The target was an HTH-like domain-containing protein from Flavobacterium.

Target sequence: MSIAELGVILSDMYNNSPKEDAALMIRLFGIRYAAEIKKDNYSNEEIMKASGISNLYLNELSKGLKLSEYVSPKQL

Starting antibody Fv, numbered sequentially along each chain: VH: QVQLQESGPGLVKPSQTLSLTCSFSGFSLSTYDVGIGWIRQPSGKGLEWLAYIGAYDRKEYNPSLKSRLTISKDTSKNQVSLKITSVTAADTAVYFCARQLPFGSSYWGQGTLVTVSS VL: DIQMTQSTSSLSASVGDRVTITCRASQRIKKHLAWYQQKPGKAVKLLIYYVTLLQSGVPSRFSGSGSGTDYTLTISSLQQEDFATYFCQQSNKYPWTFGQGTKLEIK

Computed backbone of the complex, before any changes:
């Protein structure tokens, strides 16, 4: 996946969730897309920039990527 | 390089089961919300989304056809199959498979024509 | 199901024209709107996703706009290769649904 595709998915998850869940959606994005982010060696900064989300949330993406080593997304 | 190719029987008799295969390369079905969607188009008509299969065996079906549709995958072969039971002339169409992302179908196969005729 | 309506089924234009194709959703779709190009005998091509974002390899003369229920594809200076059928599609709710298509023909 491209950086632009990842950015729009992240932006959509963040902006279309309740505001109390917005930081959790950034972590969830990191869990869901960790393989794509690591495969192409994208920096977290590039992804956050492509999403248009404030860099104040950069650590939330990092936490999501770390959590991906321990958890898997639910089947829906 | 993302590539998809459909294969199918060309001609199917009414009441039989239509079986389609999508062979794909350049991506995997291991990423959440990256999957294969099936879309069909009757001659000179619009596009109809049929089904999706993705990571963790997640499946979605068009409810108008759900009772007749079965989607499955063989990840060892990079193949997805779609079956449509009890076909009629209304199932005559070009059938496409596509890489489906949350915001759309980013790459499509060339399509395979299936004709339902006696 | 969300119904997608393209009010114009066929449109005639000349090379160099500015062309606008419209699409209306039966309910709000949260910017989950894509545009596709179809030519006979060719794979369908994603042009625009998330209302305004160009797919890789799509020329910059293509642009998208809109919000809520009303969306627009614009070709700023029509080229010979742009004569095709154009579909909008919503991805907000399953089943995904397409507009009926707008065929762009040479005048």

Every structure and every effect on binding described here came from computation, and none was measured in an experiment.

The first variant, H:F103Y, was predicted to disfavor binding strongly. H: and L: mark the antibody's heavy and light chains, and residues without a prefix belong to the target. In the parent sequence, meaning the best design so far, H:Phe103 of CDR-H3 rested against Glu5, Val8 and Ile9 on a target helix. Tyrosine added only a hydroxyl, yet no reliable bound structure emerged. There may have been no room or partner for that polar group. Phenylalanine stayed.

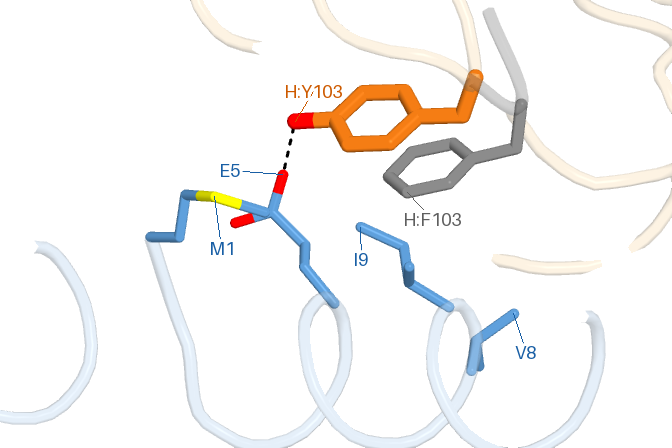
H:F103Y beside target Met1, Glu5, Val8 and Ile9, with the old side chain in gray, the new one in orange and the target's residues in blue. Only one of the repeated predictions is pictured each time, with dashes for its possible hydrogen bonds; some don't hold up in repeat predictions, and the text doesn't count them.

At the same position, H:F103N appeared to impair predicted binding severely. Again the complex could not be modelled with confidence. Asparagine is small and polar, and was presumably a poor substitute for a phenyl ring lying against Val8 and Ile9. The parent sequence was kept.

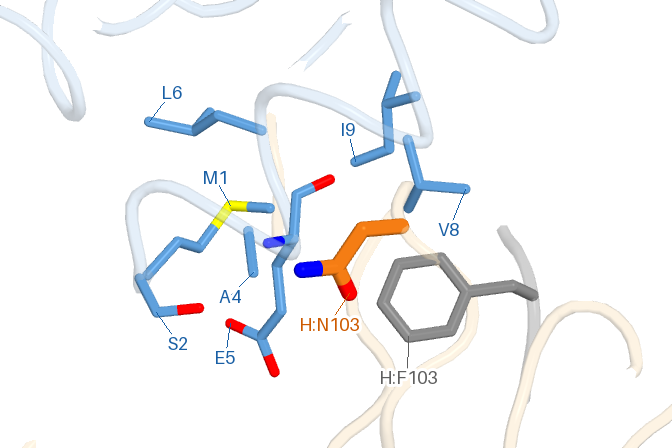
H:F103N, laid onto the pose of the parent sequence, near target residues including Glu5, Val8 and Ile9.

With L:Y50V, the modelled association with the target seemed to deteriorate. L:Tyr50, in CDR-L2, had done two jobs, lying against Val8 and Asp12 and hydrogen bonding to Asp12. A valine side chain has less reach and cannot form that bond. This was a plausible cause, although the variant gave no dependable pose to check it against. Tyrosine was retained.

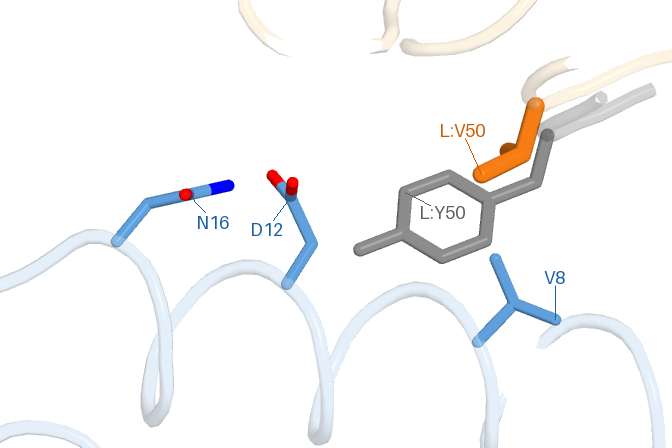
L:Y50V with target Val8, Asp12 and Asn16.

Next door in the framework, L:Y49H came out as possibly neutral for predicted affinity. The tyrosine had leaned on Val8, whereas the smaller histidine only grazed Glu5. Giving up this particular contact with Val8 apparently cost little, but with nothing gained, the mutation was not carried forward.

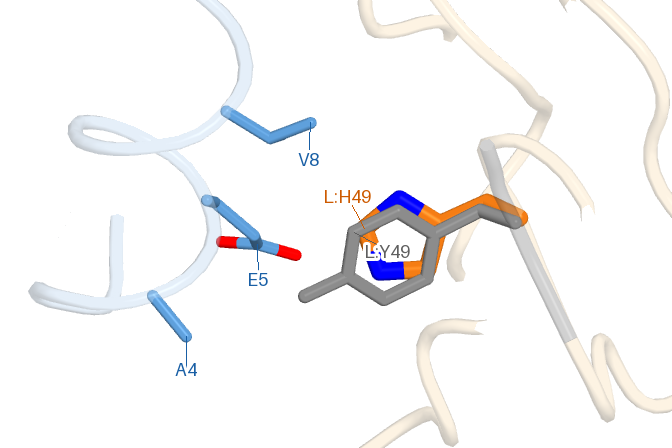
L:Y49H with target Ala4, Glu5 and Val8.

Applied to the parent sequence, H:R58K was computed to favor binding. The arginine, in CDR-H2, had made no lasting contact with the target. Lysine just brushed Leu76, at the end of the target chain, while nearby H:Tyr56 stopped packing against Gln75. Lysine kept the positive charge on a smaller head group, which may have sat more easily by this loop, but the contacts did not really explain the gain. H:R58K became part of the parent sequence.

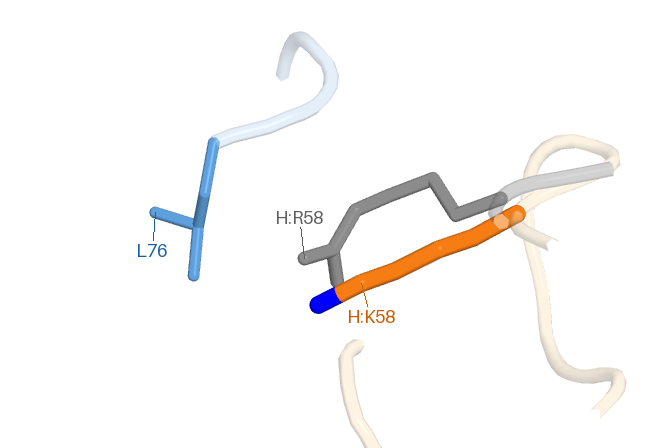
H:R58K with target Leu76.

In CDR-L2, L:L53V appeared to improve predicted binding. Leucine had packed against Val8, and the shorter valine hardly reached it. Less contact is no obvious reason for a gain. Perhaps the trim eased crowding around Val8, which several binder side chains shared, but that was only an inference. The parent sequence now carried both H:R58K and L:L53V.

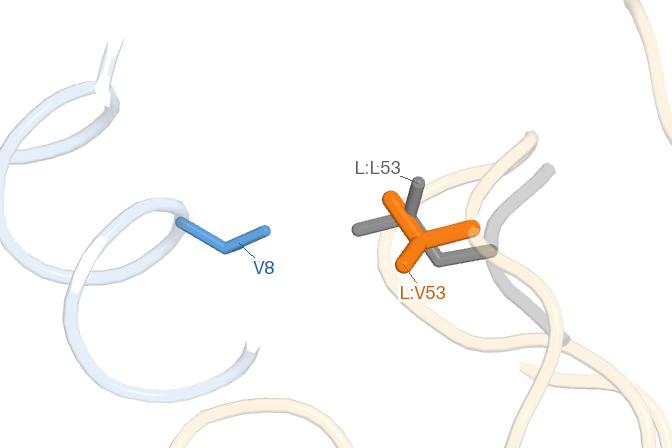
L:L53V with target Val8.

With H:K58N, the computed association seemed to deteriorate sharply. In the model of the updated parent sequence, H:Lys58 lay against Gln75, and asparagine settled against Leu76 instead. H:Asp33 gained a hydrogen bond to target Tyr33, but H:Tyr32 lost its bond to target Arg32. Lysine's length and charge may both have mattered here, as may the disturbance in CDR-H1. Lysine stayed.

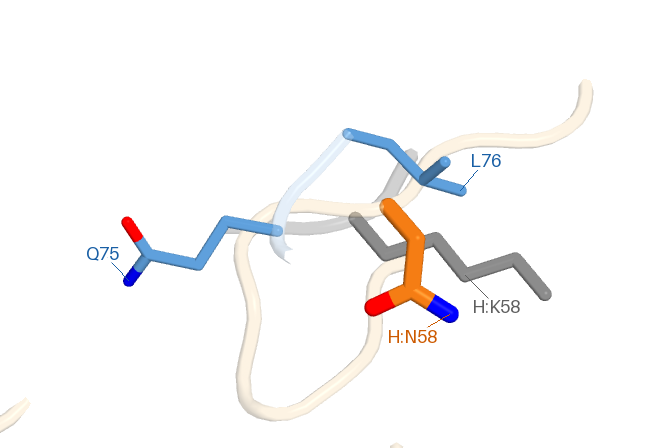
H:K58N with target Gln75 and Leu76.

The framework mutation L:Y49F registered as probably making no difference to predicted affinity. Phenylalanine kept the contact with Val8 and added one with Glu5. Across the interface, H:Tyr32 and H:Asp33 both came to rest on target Tyr33, and H:Asp33 also hydrogen bonded to it. The added contacts brought no net benefit, and the hydroxyl of L:Tyr49 looked dispensable, as the histidine variant had also suggested. The parent sequence was unchanged.

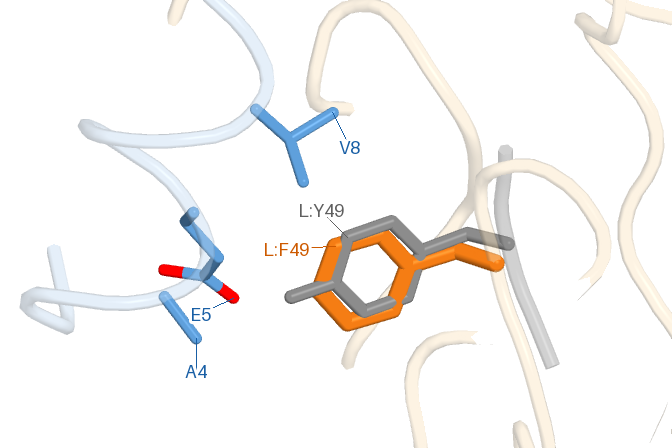
L:Y49F with target Ala4, Glu5 and Val8.

Introduced into the parent sequence, H:K58W was predicted to disfavor binding. Like asparagine, tryptophan traded the contact with Gln75 for one with Leu76, though at a smaller cost. Lysine had now outranked a short amide, a large aromatic and the equally charged arginine. The likely preference was for a slender, flexible chain with a compact positive tip, and lysine was kept.

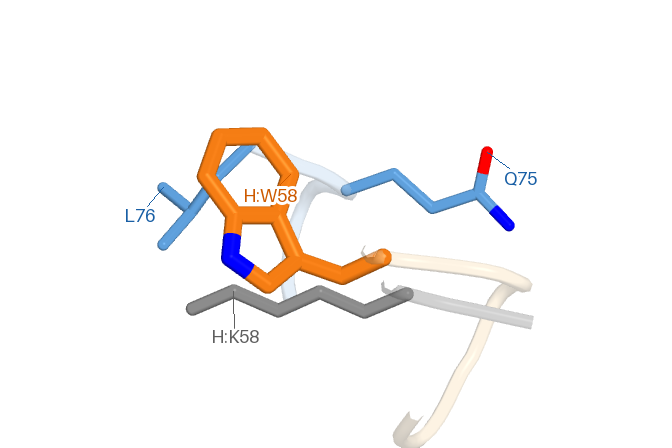
H:K58W with target Gln75 and Leu76.

In CDR-H3, H:L101R appeared to impair modelled binding greatly. Leucine had been lying against Glu5. Arginine formed a salt bridge with that glutamate and packed against Met1, and new hydrogen bonds joined H:Ser105 to Glu5 and H:Asp33 to target Tyr33. In exchange, packing was lost between H:Pro102 and Ile9, H:Phe103 and Asp12, and L:Tyr49 and Val8. The polar gains apparently could not pay for a looser fit along the helix, perhaps because Glu5 already had a salt-bridge partner in H:Arg99. The mutation was dropped.

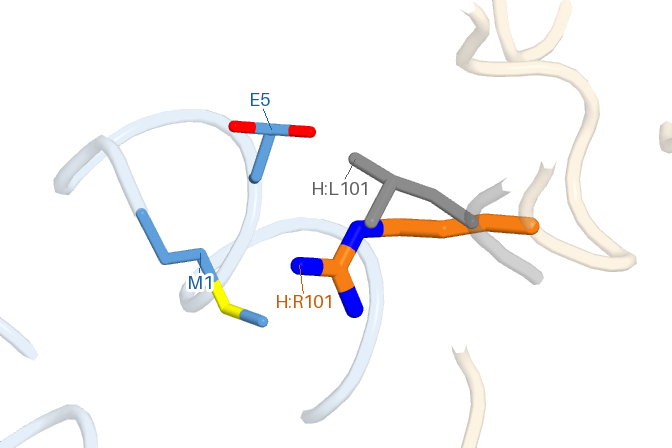
H:L101R with target Met1 and Glu5.

With L:Q55K, the predicted association seemed to hold. This CDR-L2 glutamine had only skimmed Glu5, and lysine found no stable contact with the target despite that nearby negative charge. Elsewhere, a backbone hydrogen bond appeared between H:Tyr32 and target Tyr33. The mutated position was probably too peripheral to count for much, and the parent sequence kept its glutamine.

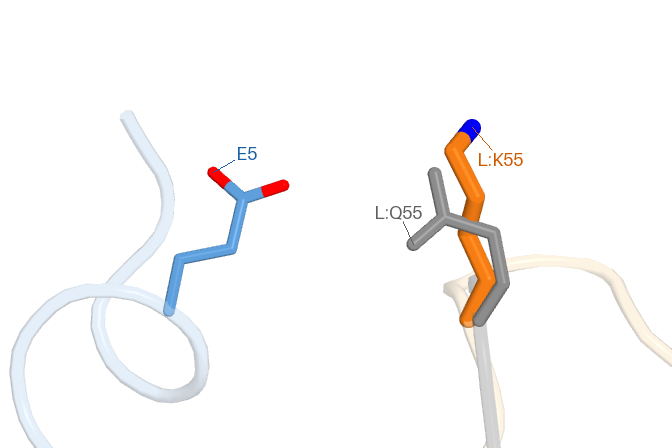
L:Q55K with target Glu5.

For H:F103I, the calculation pointed to a loss of affinity. In the current parent sequence, the phenyl ring covered Val8, Ile9 and Asp12, whereas isoleucine made only glancing contact with Val8 and Ile9. H:Leu101 picked up Met1, and H:Tyr32 lost its hydrogen bond to target Arg32. The setback was milder than tyrosine or asparagine had caused in the earlier background. Together, these variants suggested that the site needed both a fully nonpolar side chain and the breadth of a ring. Phenylalanine remained.

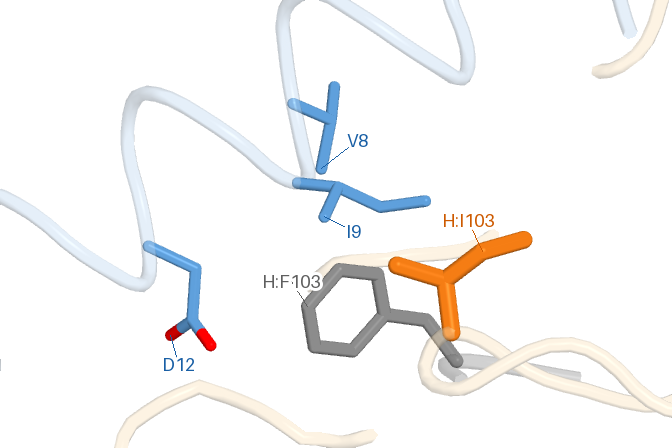
H:F103I with target Val8, Ile9 and Asp12.

Applied to the parent sequence, H:L101N was computed to disfavor binding heavily. Where leucine had rested on Glu5, the asparagine variant gave no trustworthy pose to inspect. Since both a long charged residue and a short neutral polar one had fared badly, leucine's nonpolar bulk may have helped seat CDR-H3 on the helix. It was left in place.

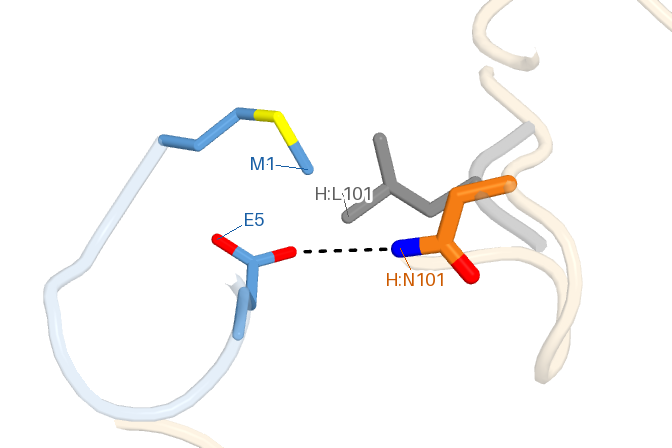
H:L101N with target Met1 and Glu5.

Back in CDR-L2, L:Y50N appeared to weaken predicted binding by a wide margin. Asparagine still met Val8, but lost both the packing and the hydrogen bond that tyrosine had made with Asp12. The effect spread to CDR-H3, where H:Phe103 shifted from Val8 and Asp12 toward Glu5, and H:Leu101 came off Glu5. Taken with the valine variant, this suggested that tyrosine's length was needed to reach Asp12, and that its ring might also brace the heavy-chain loop. Tyrosine stayed.

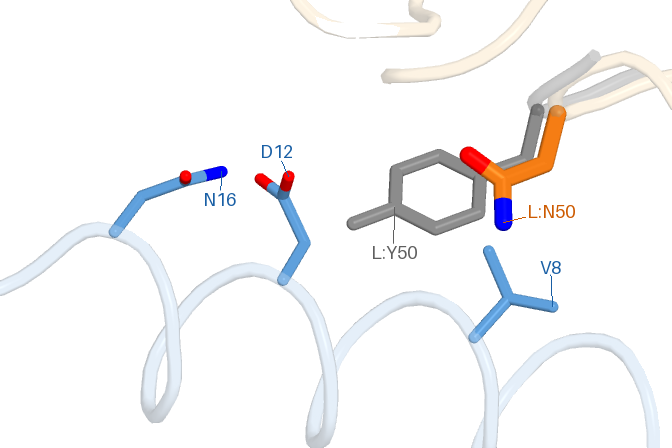
L:Y50N with target Val8, Asp12 and Asn16.

With H:Y56Q, the modelled association seemed to improve. In the parent sequence, this CDR-H2 tyrosine had simply leaned on Pro73. Glutamine hydrogen bonded to the backbone of Pro73 and lay against Gln75, while H:Tyr32 gained packing against target Tyr33. Loops often leave backbone carbonyls free, and a flexible amide was plausibly better able to reach one than a rigid ring. H:Y56Q joined H:R58K and L:L53V in the parent sequence.

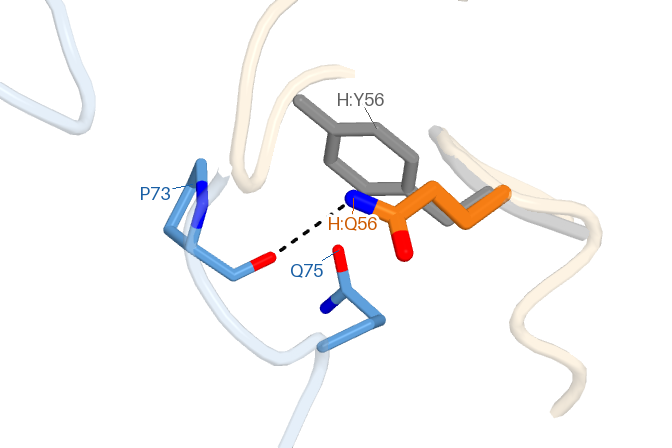
H:Y56Q with target Pro73 and Gln75.

In CDR-H1, H:Y32E was flagged for a large loss of predicted affinity. The tyrosine had hydrogen bonded to target Arg32 while nestling among Arg32, Tyr33, Pro73 and Gln75, so that it spanned a helix and the terminal loop. Glutamate made a salt bridge with Arg32 but kept only the packing against Gln75. H:Asp33 also paired with Arg32, H:Ser30 hydrogen bonded to Glu36 and H:Leu101 reached Met1. Meanwhile, H:Thr31 lost its hydrogen bond to Glu36, and H:Gln56 its packing against Gln75. New charge pairs again seemed a poor trade for broad surface contact, and the mutation was set aside.

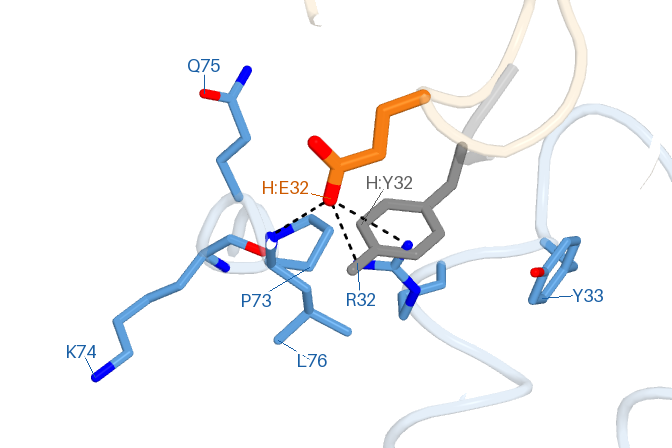
H:Y32E with target Arg32, Tyr33 and the loop from Pro73 to Leu76.

The best design overall carried H:Y56Q, H:R58K and L:L53V. It was predicted to bind far better than the starting antibody, and its interface was modelled with confidence.

Its sequence was: VH: QVQLQESGPGLVKPSQTLSLTCSFSGFSLSTYDVGIGWIRQPSGKGLEWLAYIGAQDKKEYNPSLKSRLTISKDTSKNQVSLKITSVTAADTAVYFCARQLPFGSSYWGQGTLVTVSS VL: DIQMTQSTSSLSASVGDRVTITCRASQRIKKHLAWYQQKPGKAVKLLIYYVTVLQSGVPSRFSGSGSGTDYTLTISSLQQEDFATYFCQQSNKYPWTFGQGTKLEIK

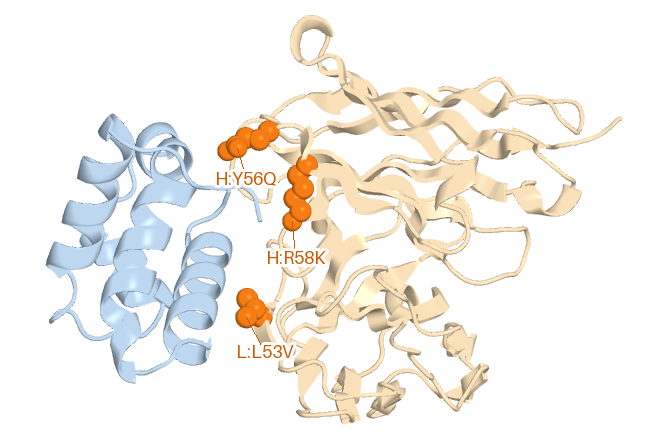
The whole final complex, with the target in pale blue, the binder in pale orange and the side chains changed by H:Y56Q, H:R58K and L:L53V as orange spheres.

So what did this target want from a binder? The predictions favored a close fit on two patches. On the helix bearing Glu5, Val8, Ile9 and Asp12, they favored a nonpolar aromatic ring at H:Phe103, a hydrophobic side chain at H:Leu101, and a ring able to hydrogen bond to Asp12 at L:Tyr50. Around these, H:Arg99 paired with Glu5, H:Pro102 covered Ile9 and L:His32 hydrogen bonded to Asp12, although none of those was varied. At the margin, the smaller valine was preferred to leucine at L:53, while L:49 and L:55 were indifferent to the substitutions tried.

On the second patch, made of Arg32, Tyr33, Glu36 and the loop from Pro73 to Leu76, the predictions favored the broad ring of H:Tyr32 between helix and loop, with the untested H:Thr31 bonding to Glu36 beside it. The loop itself was best served by flexible hydrogen-bond donors. In the final model, H:Gln56 and H:Lys58 both lay against Gln75 and bonded to the backbone of Pro73 and Leu76, respectively.

The predictions argued against shrinking the central aromatics, adding polarity at H:101 or H:103, and replacing H:Lys58 with a shorter or bulkier residue. They also argued against buying a salt bridge at the expense of packing, since both variants that made that trade were expected to bind much more weakly.